# Fitting a nanobody to a YCII-related protein

How can one binder satisfy greasy and charged side chains lying close together? This site, on a YCII-related domain-containing protein from Sphingobium, mixes leucine, proline and alanine with arginines and aspartates, which are costly to bury without polar partners. All structures and outcomes here come from computation, not measurement.

Target: MGTFVFEALDRPGMEARRLQARDLHRAYIRNTPTGMRCVLGGPLRERADGPMHGTLLVFEADNADDVRTFMANDPYQLADLFEMVTVWEWSLGLGHIVVG

Starting nanobody: QVQLQESGGGSVQAGGSLTLSCAASGYTSNIRLMGWFRQAPGKENEGVAAINAKGGITTYADSVKGRFTISRDNAKDTVYLRMNSLKPEDTAIYYCASFGRDRATGEVQDYWGQGTQVTVSS

Numbering runs sequentially along each chain, without an antibody scheme. Replacements are always in the binder, and each trial is compared with the baseline, the best design so far.

## Trial 1

Q: Is the Asn52Ser + Gly100Lys + Val108Trp variant a weaker or stronger partner for the target?

A: Weaker, the prediction suggests. In CDR3, Gly100's backbone hydrogen-bonds to target Arg17, and Val108 touches target Met14 and Arg17. CDR2's Asn52 only grazes the target. The variant has no reliable pose. Crowding near that arginine is plausible, but no single replacement can be blamed.

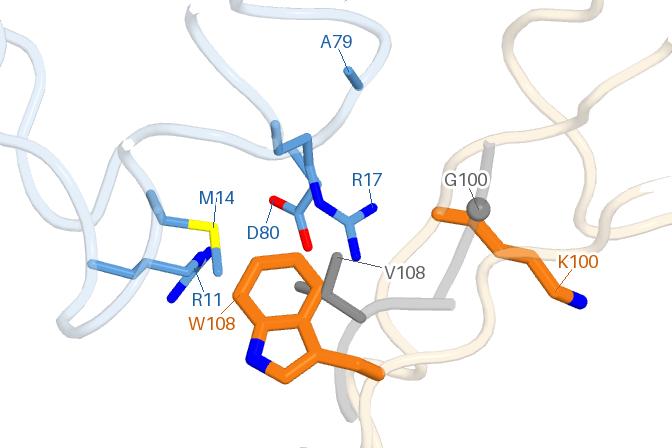
Val108Trp and Gly100Lys near target Met14 and Arg17, with old side chains gray, new ones orange and target residues blue. Dashes in these pictures mark polar contacts in a single prediction; the text follows the consensus of the predictions, so the two can differ.

## Trial 2

Q: Is Thr59Ser predicted to bind worse than the baseline?

A: Yes, worse. Thr59 in CDR2 rests against target Leu24, Tyr28 and Pro75, while the serine variant cannot be placed confidently. Serine keeps the hydroxyl but lacks the methyl, which probably suits this nonpolar patch.

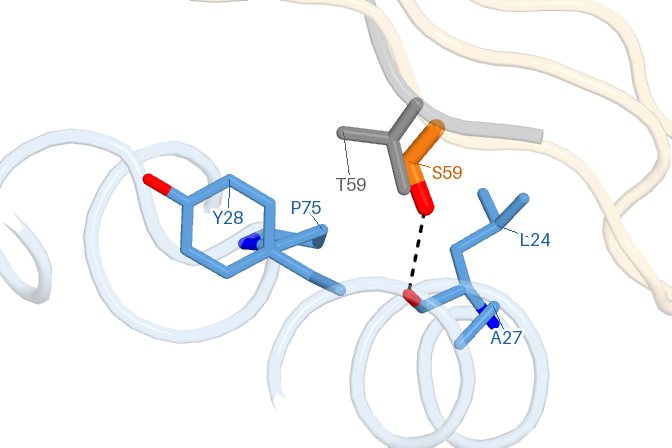
Thr59Ser beside target Leu24, Tyr28 and Pro75.

## Trial 3

Q: What does Phe99Leu do to binding?

A: It leaves predicted binding about unchanged. Phe99 in CDR3 lies against target Arg17 and Ala79, and leucine keeps only the alanine contact. An aromatic ring seems optional here.

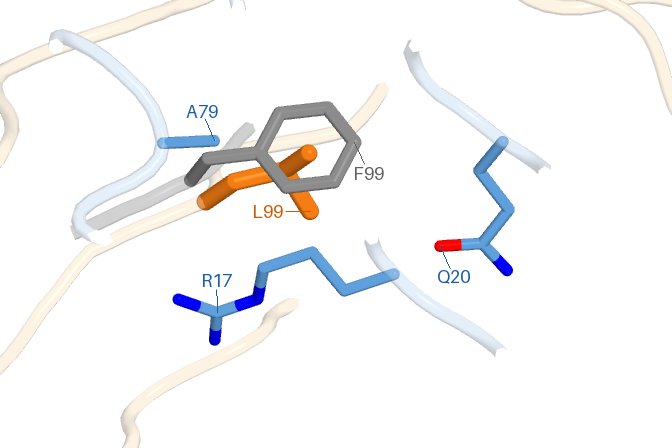
Phe99Leu with target Arg17 and Ala79.

## Trial 4

Q: Does Gly55Asn make a weaker or stronger partner?

A: Stronger, by prediction. Gly55 in CDR2 has no lasting contact, whereas asparagine hydrogen-bonds to target Asn73, a likely benefit of pairing two amides. Elsewhere, binder Gly47 gains a backbone hydrogen bond with target Gln20, and binder Asn52 settles against target Leu78. This becomes the baseline.

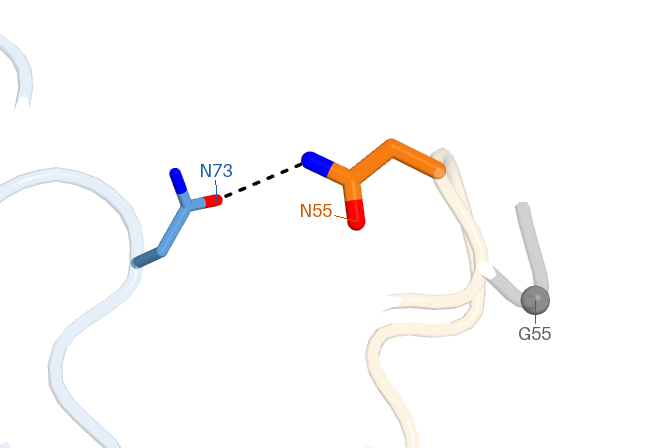
Gly55Asn near target Asn73, with the designs superimposed.

## Trial 5

Q: Is Asn52Phe + Asn55Asp + Val108Asp expected to bind worse than the baseline?

A: Yes, far worse. Both binder asparagines hydrogen-bond to target Asn73, and Val108 now touches target Arg11 and Asp80. No dependable pose emerges for the variant. Lost hydrogen bonds and an acid near target Asp80 could each contribute.

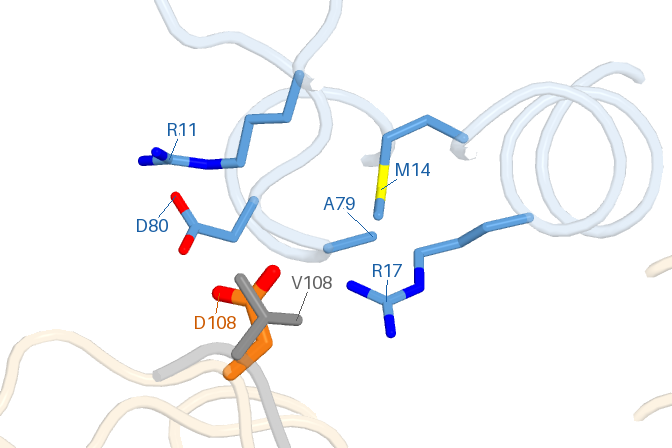
Val108Asp overlaid near target Arg11 and Asp80.

## Trial 6

Q: How does Leu33Asn affect binding?

A: It impairs predicted binding. CDR1's Leu33 trades nonpolar contact with target Leu78 for a hydrogen bond to that residue's backbone. Binder Arg32 also loses its salt bridge to target Asp80. The new bond apparently cannot repay these losses.

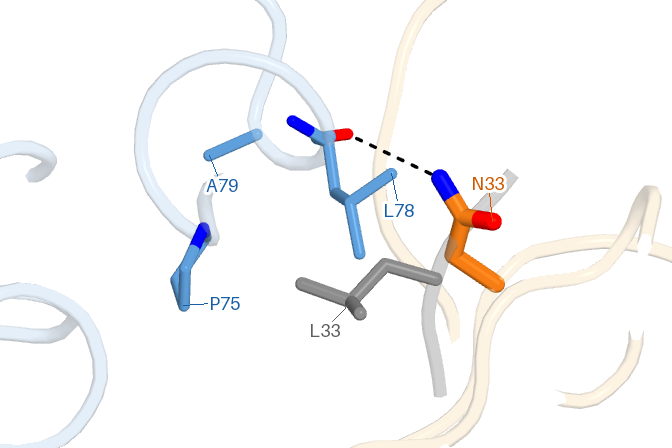
Leu33Asn beside target Pro75, Leu78 and Ala79.

## Trial 7

Q: Is the Phe99Tyr variant a weaker or stronger partner?

A: Neither, as modelled. Tyrosine keeps the contacts with target Arg17 and Ala79 and adds a hydrogen bond to target Gln20. That bond may merely replace bonds to water, so the baseline keeps phenylalanine.

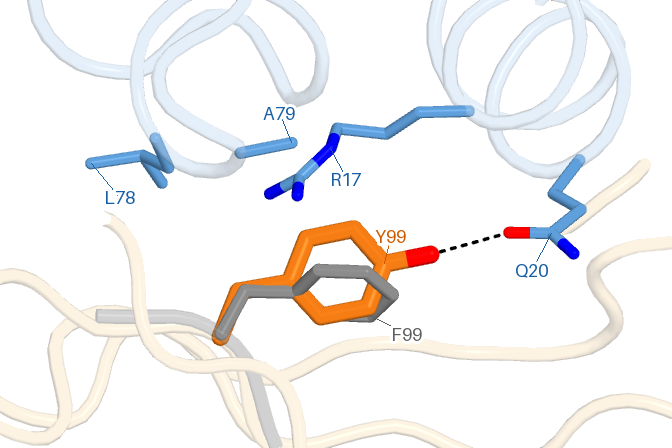
Phe99Tyr with target Arg17, Gln20 and Ala79.

## Trial 8

Q: Is Thr59Ala predicted to bind worse than the baseline?

A: Yes, worse. Alanine only brushes target Leu24, Tyr28 and Pro75, where threonine sits snugly. Together with the serine result, this suggests the patch needs threonine's branched bulk.

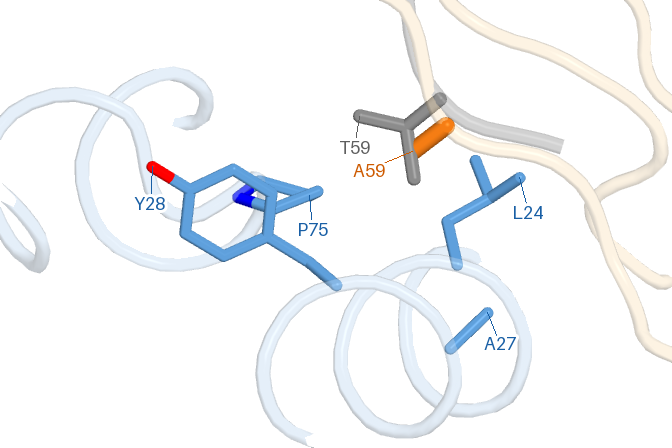
Thr59Ala facing target Leu24, Tyr28 and Pro75.

## Trial 9

Q: What does Asn52Val + Thr59Ser + Arg101Asn do to binding?

A: It greatly impairs predicted binding, leaving the pose uncertain. The replacements remove Asn52's hydrogen-bonding amide, Thr59's methyl and the charge with which CDR3's Arg101 pairs with target Asp80. Thr59Ser is unfavorable alone, but its share here is unknown.

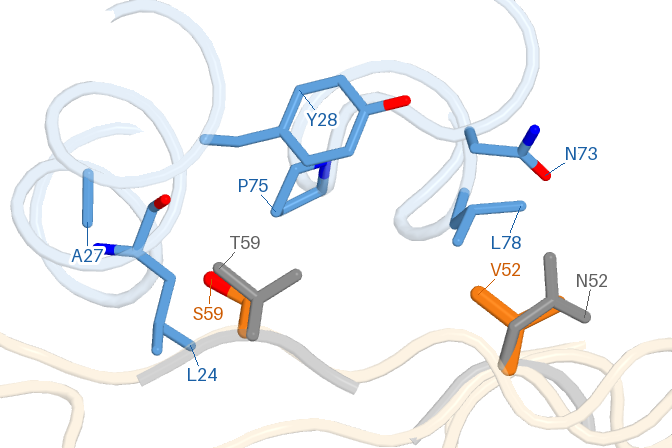
Thr59Ser and Asn52Val overlaid near target Leu24, Asn73, Pro75 and Leu78.

## Trial 10

Q: Does Arg101Tyr make a weaker or stronger partner?

A: Far stronger, according to the prediction. Arg101 forms a salt bridge with target Asp80 but sits near the like-charged target Arg11. Tyrosine instead lies against target Arg11 and Met14, probably exchanging repulsion for close packing. Binder Gly100 regains its backbone bond to target Arg17, although Gly47 loses its bond to target Gln20. Tyr101 joins Asn55 in the baseline.

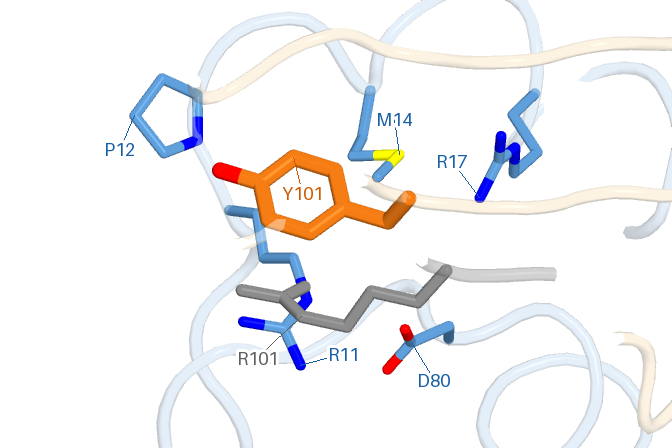
Arg101Tyr near target Arg11, Met14 and Asp80, with the designs superimposed.

## Trial 11

Q: Is Asp110Glu expected to bind worse than the baseline?

A: Yes, far worse. Either acid at this CDR3 position forms a salt bridge with target Arg17. With glutamate, however, the pose shifts, binder Gly100 loses its bond to that arginine, and CDR1 loses contacts with target Pro75 and Leu78. One extra methylene seems to upset the spacing.

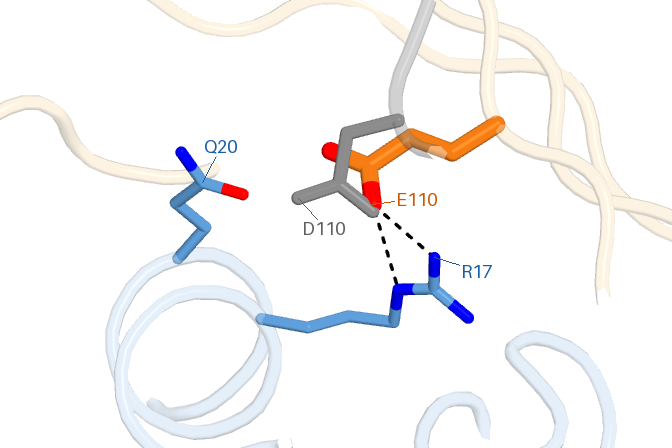
Asp110Glu beside target Arg17 and Gln20.

## Trial 12

Q: How does Asn52Gln + Thr59Ser + Phe99Leu affect binding?

A: Predicted binding falls sharply, with no trustworthy pose. Glutamine lengthens the side chain bonded to target Asn73, while the other replacements trim nonpolar surfaces. On the starting design, Phe99Leu is neutral and Thr59Ser unfavorable, but Asn52Gln is never isolated.

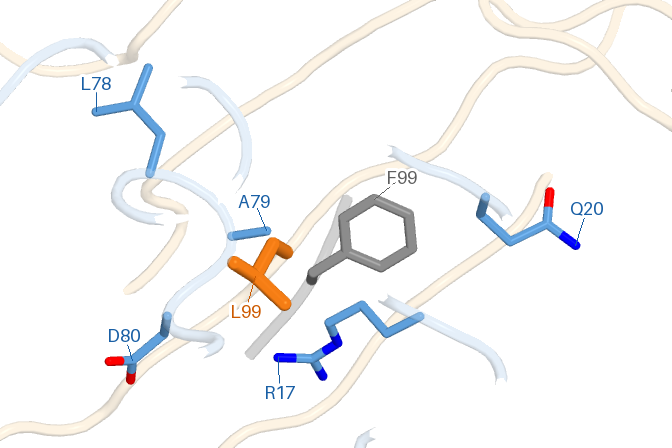
Phe99Leu overlaid near target Arg17 and Ala79.

## Trial 13

Q: Is the Phe99Ser variant a weaker or stronger partner?

A: Far weaker, in the model. The ring against target Arg17 and Ala79 is gone, and no convincing pose remains. Since leucine and tyrosine are tolerated, serine is probably too small and polar.

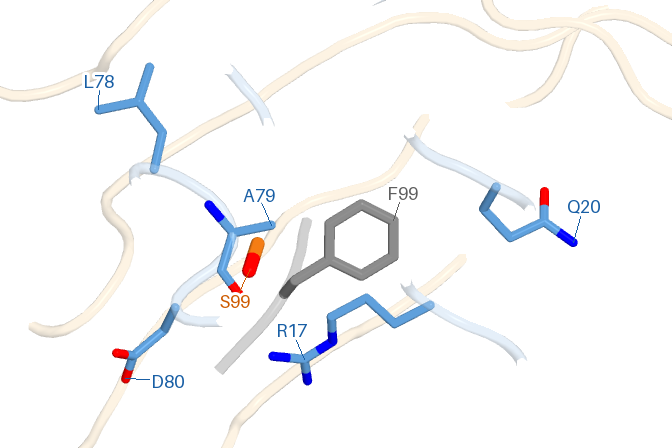
Phe99Ser overlaid near target Arg17 and Ala79.

## Trial 14

Q: Is Ala50Val predicted to bind worse than the baseline?

A: Yes, worse. Ala50 in CDR2 hardly reaches target Leu24, and valine makes firm contact. Contacts rearrange elsewhere, with binder Arg32 losing its bond to target Gln77's backbone and Leu33 leaving target Pro75. The added bulk may displace CDR1.

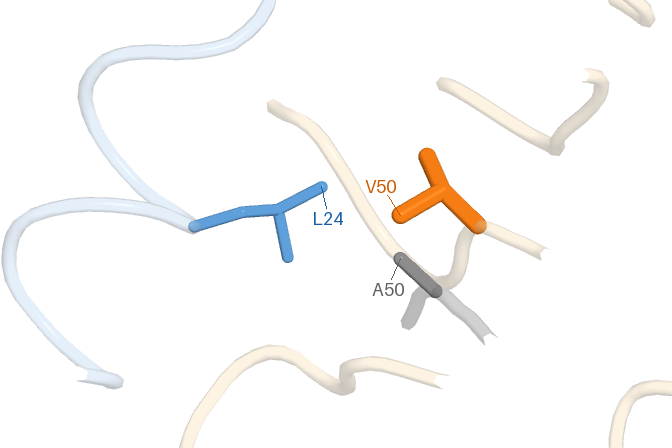
Ala50Val next to target Leu24.

## Trial 15

Q: What does Leu33Trp + Ala50Gly + Arg103Tyr do to binding?

A: It enhances predicted binding. Leu33 touches target Pro75 and Leu78, while tryptophan spans target Leu24, Leu78 and Ala79. Gly50 makes no steady contact but may leave room for the ring. In CDR3, Arg103 pairs with target Asp80 near the like-charged target Arg11, whereas tyrosine hydrogen-bonds to both. The credit is shared, and all three enter the baseline.

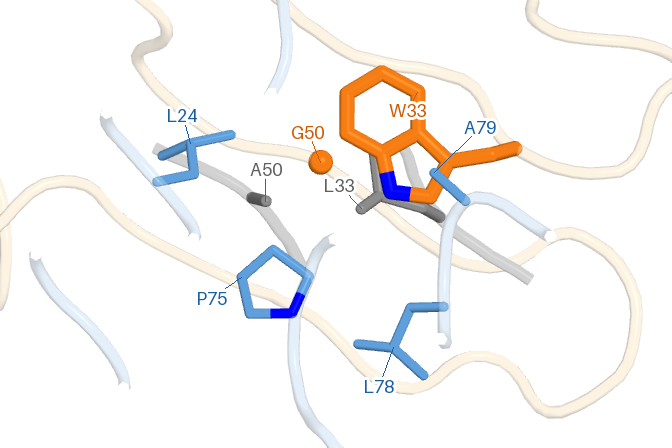
Leu33Trp and Ala50Gly with target Leu24, Pro75, Leu78 and Ala79.

## Trial 16

Q: On this baseline, does Asp110Glu make a weaker or stronger partner?

A: Far weaker again, by prediction. Aspartate bridges to target Arg17, while the glutamate variant yields no reliable pose. The repeat suggests that reach matters as well as charge.

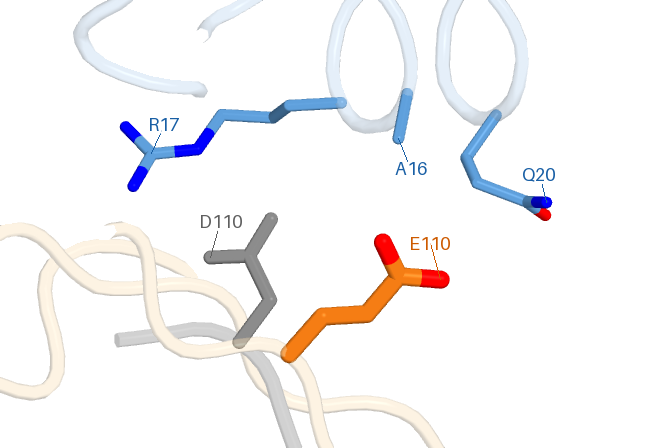
Asp110Glu near target Ala16, Arg17 and Gln20.

## Trial 17

Q: Is Arg32Ser + Phe99His + Gln109Glu expected to bind worse than the baseline?

A: Yes, far worse, and its pose is unresolved. Serine cannot keep Arg32's salt bridge to target Asp80, and histidine puts a more polar ring by target Arg17, which CDR3's Gln109 only skims. Their effects cannot be separated.

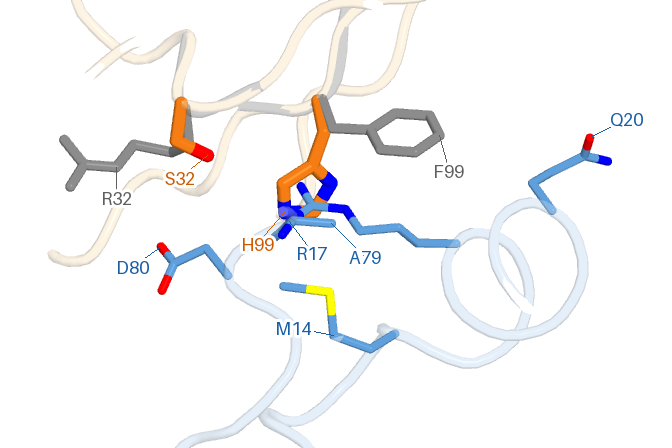
Phe99His and Arg32Ser overlaid near target Arg17 and Asp80.

## Trial 18

Q: How does Arg32Lys affect binding?

A: Predicted binding stays about the same. Lysine still touches target Asp80 but forms no salt bridge, and binder Tyr103 loses its hydrogen bond to target Arg11. A nearby positive charge may suffice. The baseline keeps arginine.

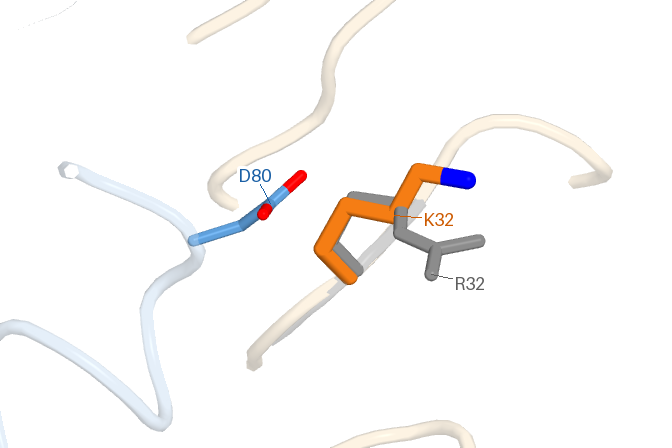
Arg32Lys beside target Asp80.

## Trial 19

Q: Is the Arg32Gln variant a weaker or stronger partner?

A: Far weaker, the prediction indicates. Neutral glutamine cannot form arginine's salt bridge with target Asp80, and the variant cannot be confidently placed. Given lysine's result, the missing charge is the likely cause.

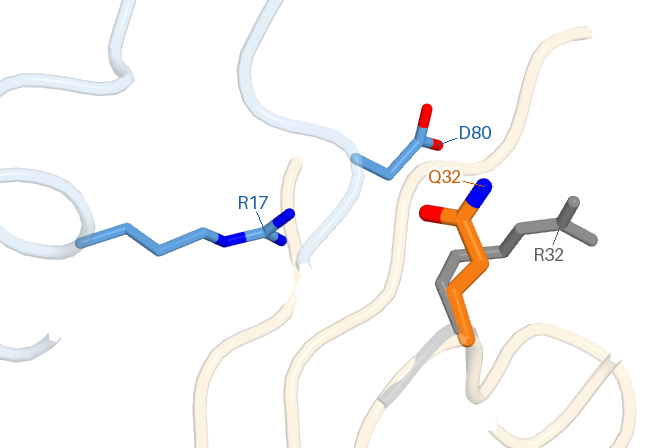
Arg32Gln overlaid near target Arg17 and Asp80.

## The overall best design

The trial 15 design carries Leu33Trp + Ala50Gly + Gly55Asn + Arg101Tyr + Arg103Tyr. It is predicted to bind far better than the start, with a confidently modelled interface.

Final nanobody: QVQLQESGGGSVQAGGSLTLSCAASGYTSNIRWMGWFRQAPGKENEGVAGINAKNGITTYADSVKGRFTISRDNAKDTVYLRMNSLKPEDTAIYYCASFGYDYATGEVQDYWGQGTQVTVSS

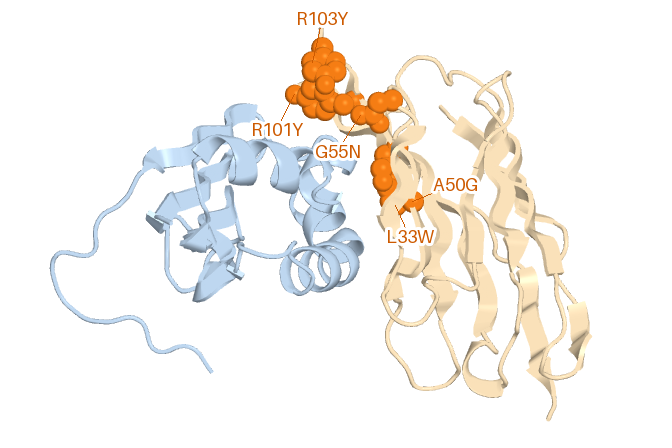
The final complex, with the target pale blue, the binder pale orange and replaced side chains as orange spheres.

## What this target wants

Against target Leu24, Pro75, Leu78 and Ala79, the predictions favor nonpolar contact from binder Thr59 and Trp33, the latter tested only alongside Gly50 and Tyr103. Binder Asn55 helps when introduced, although its bond to target Asn73 is absent from the final model.

Around target Arg17, they favor the short acid Asp110 and a large hydrophobic or aromatic side chain at binder position 99, with Gly100 supplying a backbone bond. Target Asp80 appears to want a positive side chain at binder position 32. Beside target Arg11, tyrosine is favored over arginine at binder position 101 and, less certainly, 103.

The predictions argue against shrinking binder Thr59, lengthening Asp110 or neutralizing Arg32, and against asparagine at 33, valine at 50 or serine at 99. An added contact is worth little if it disturbs the surrounding fit.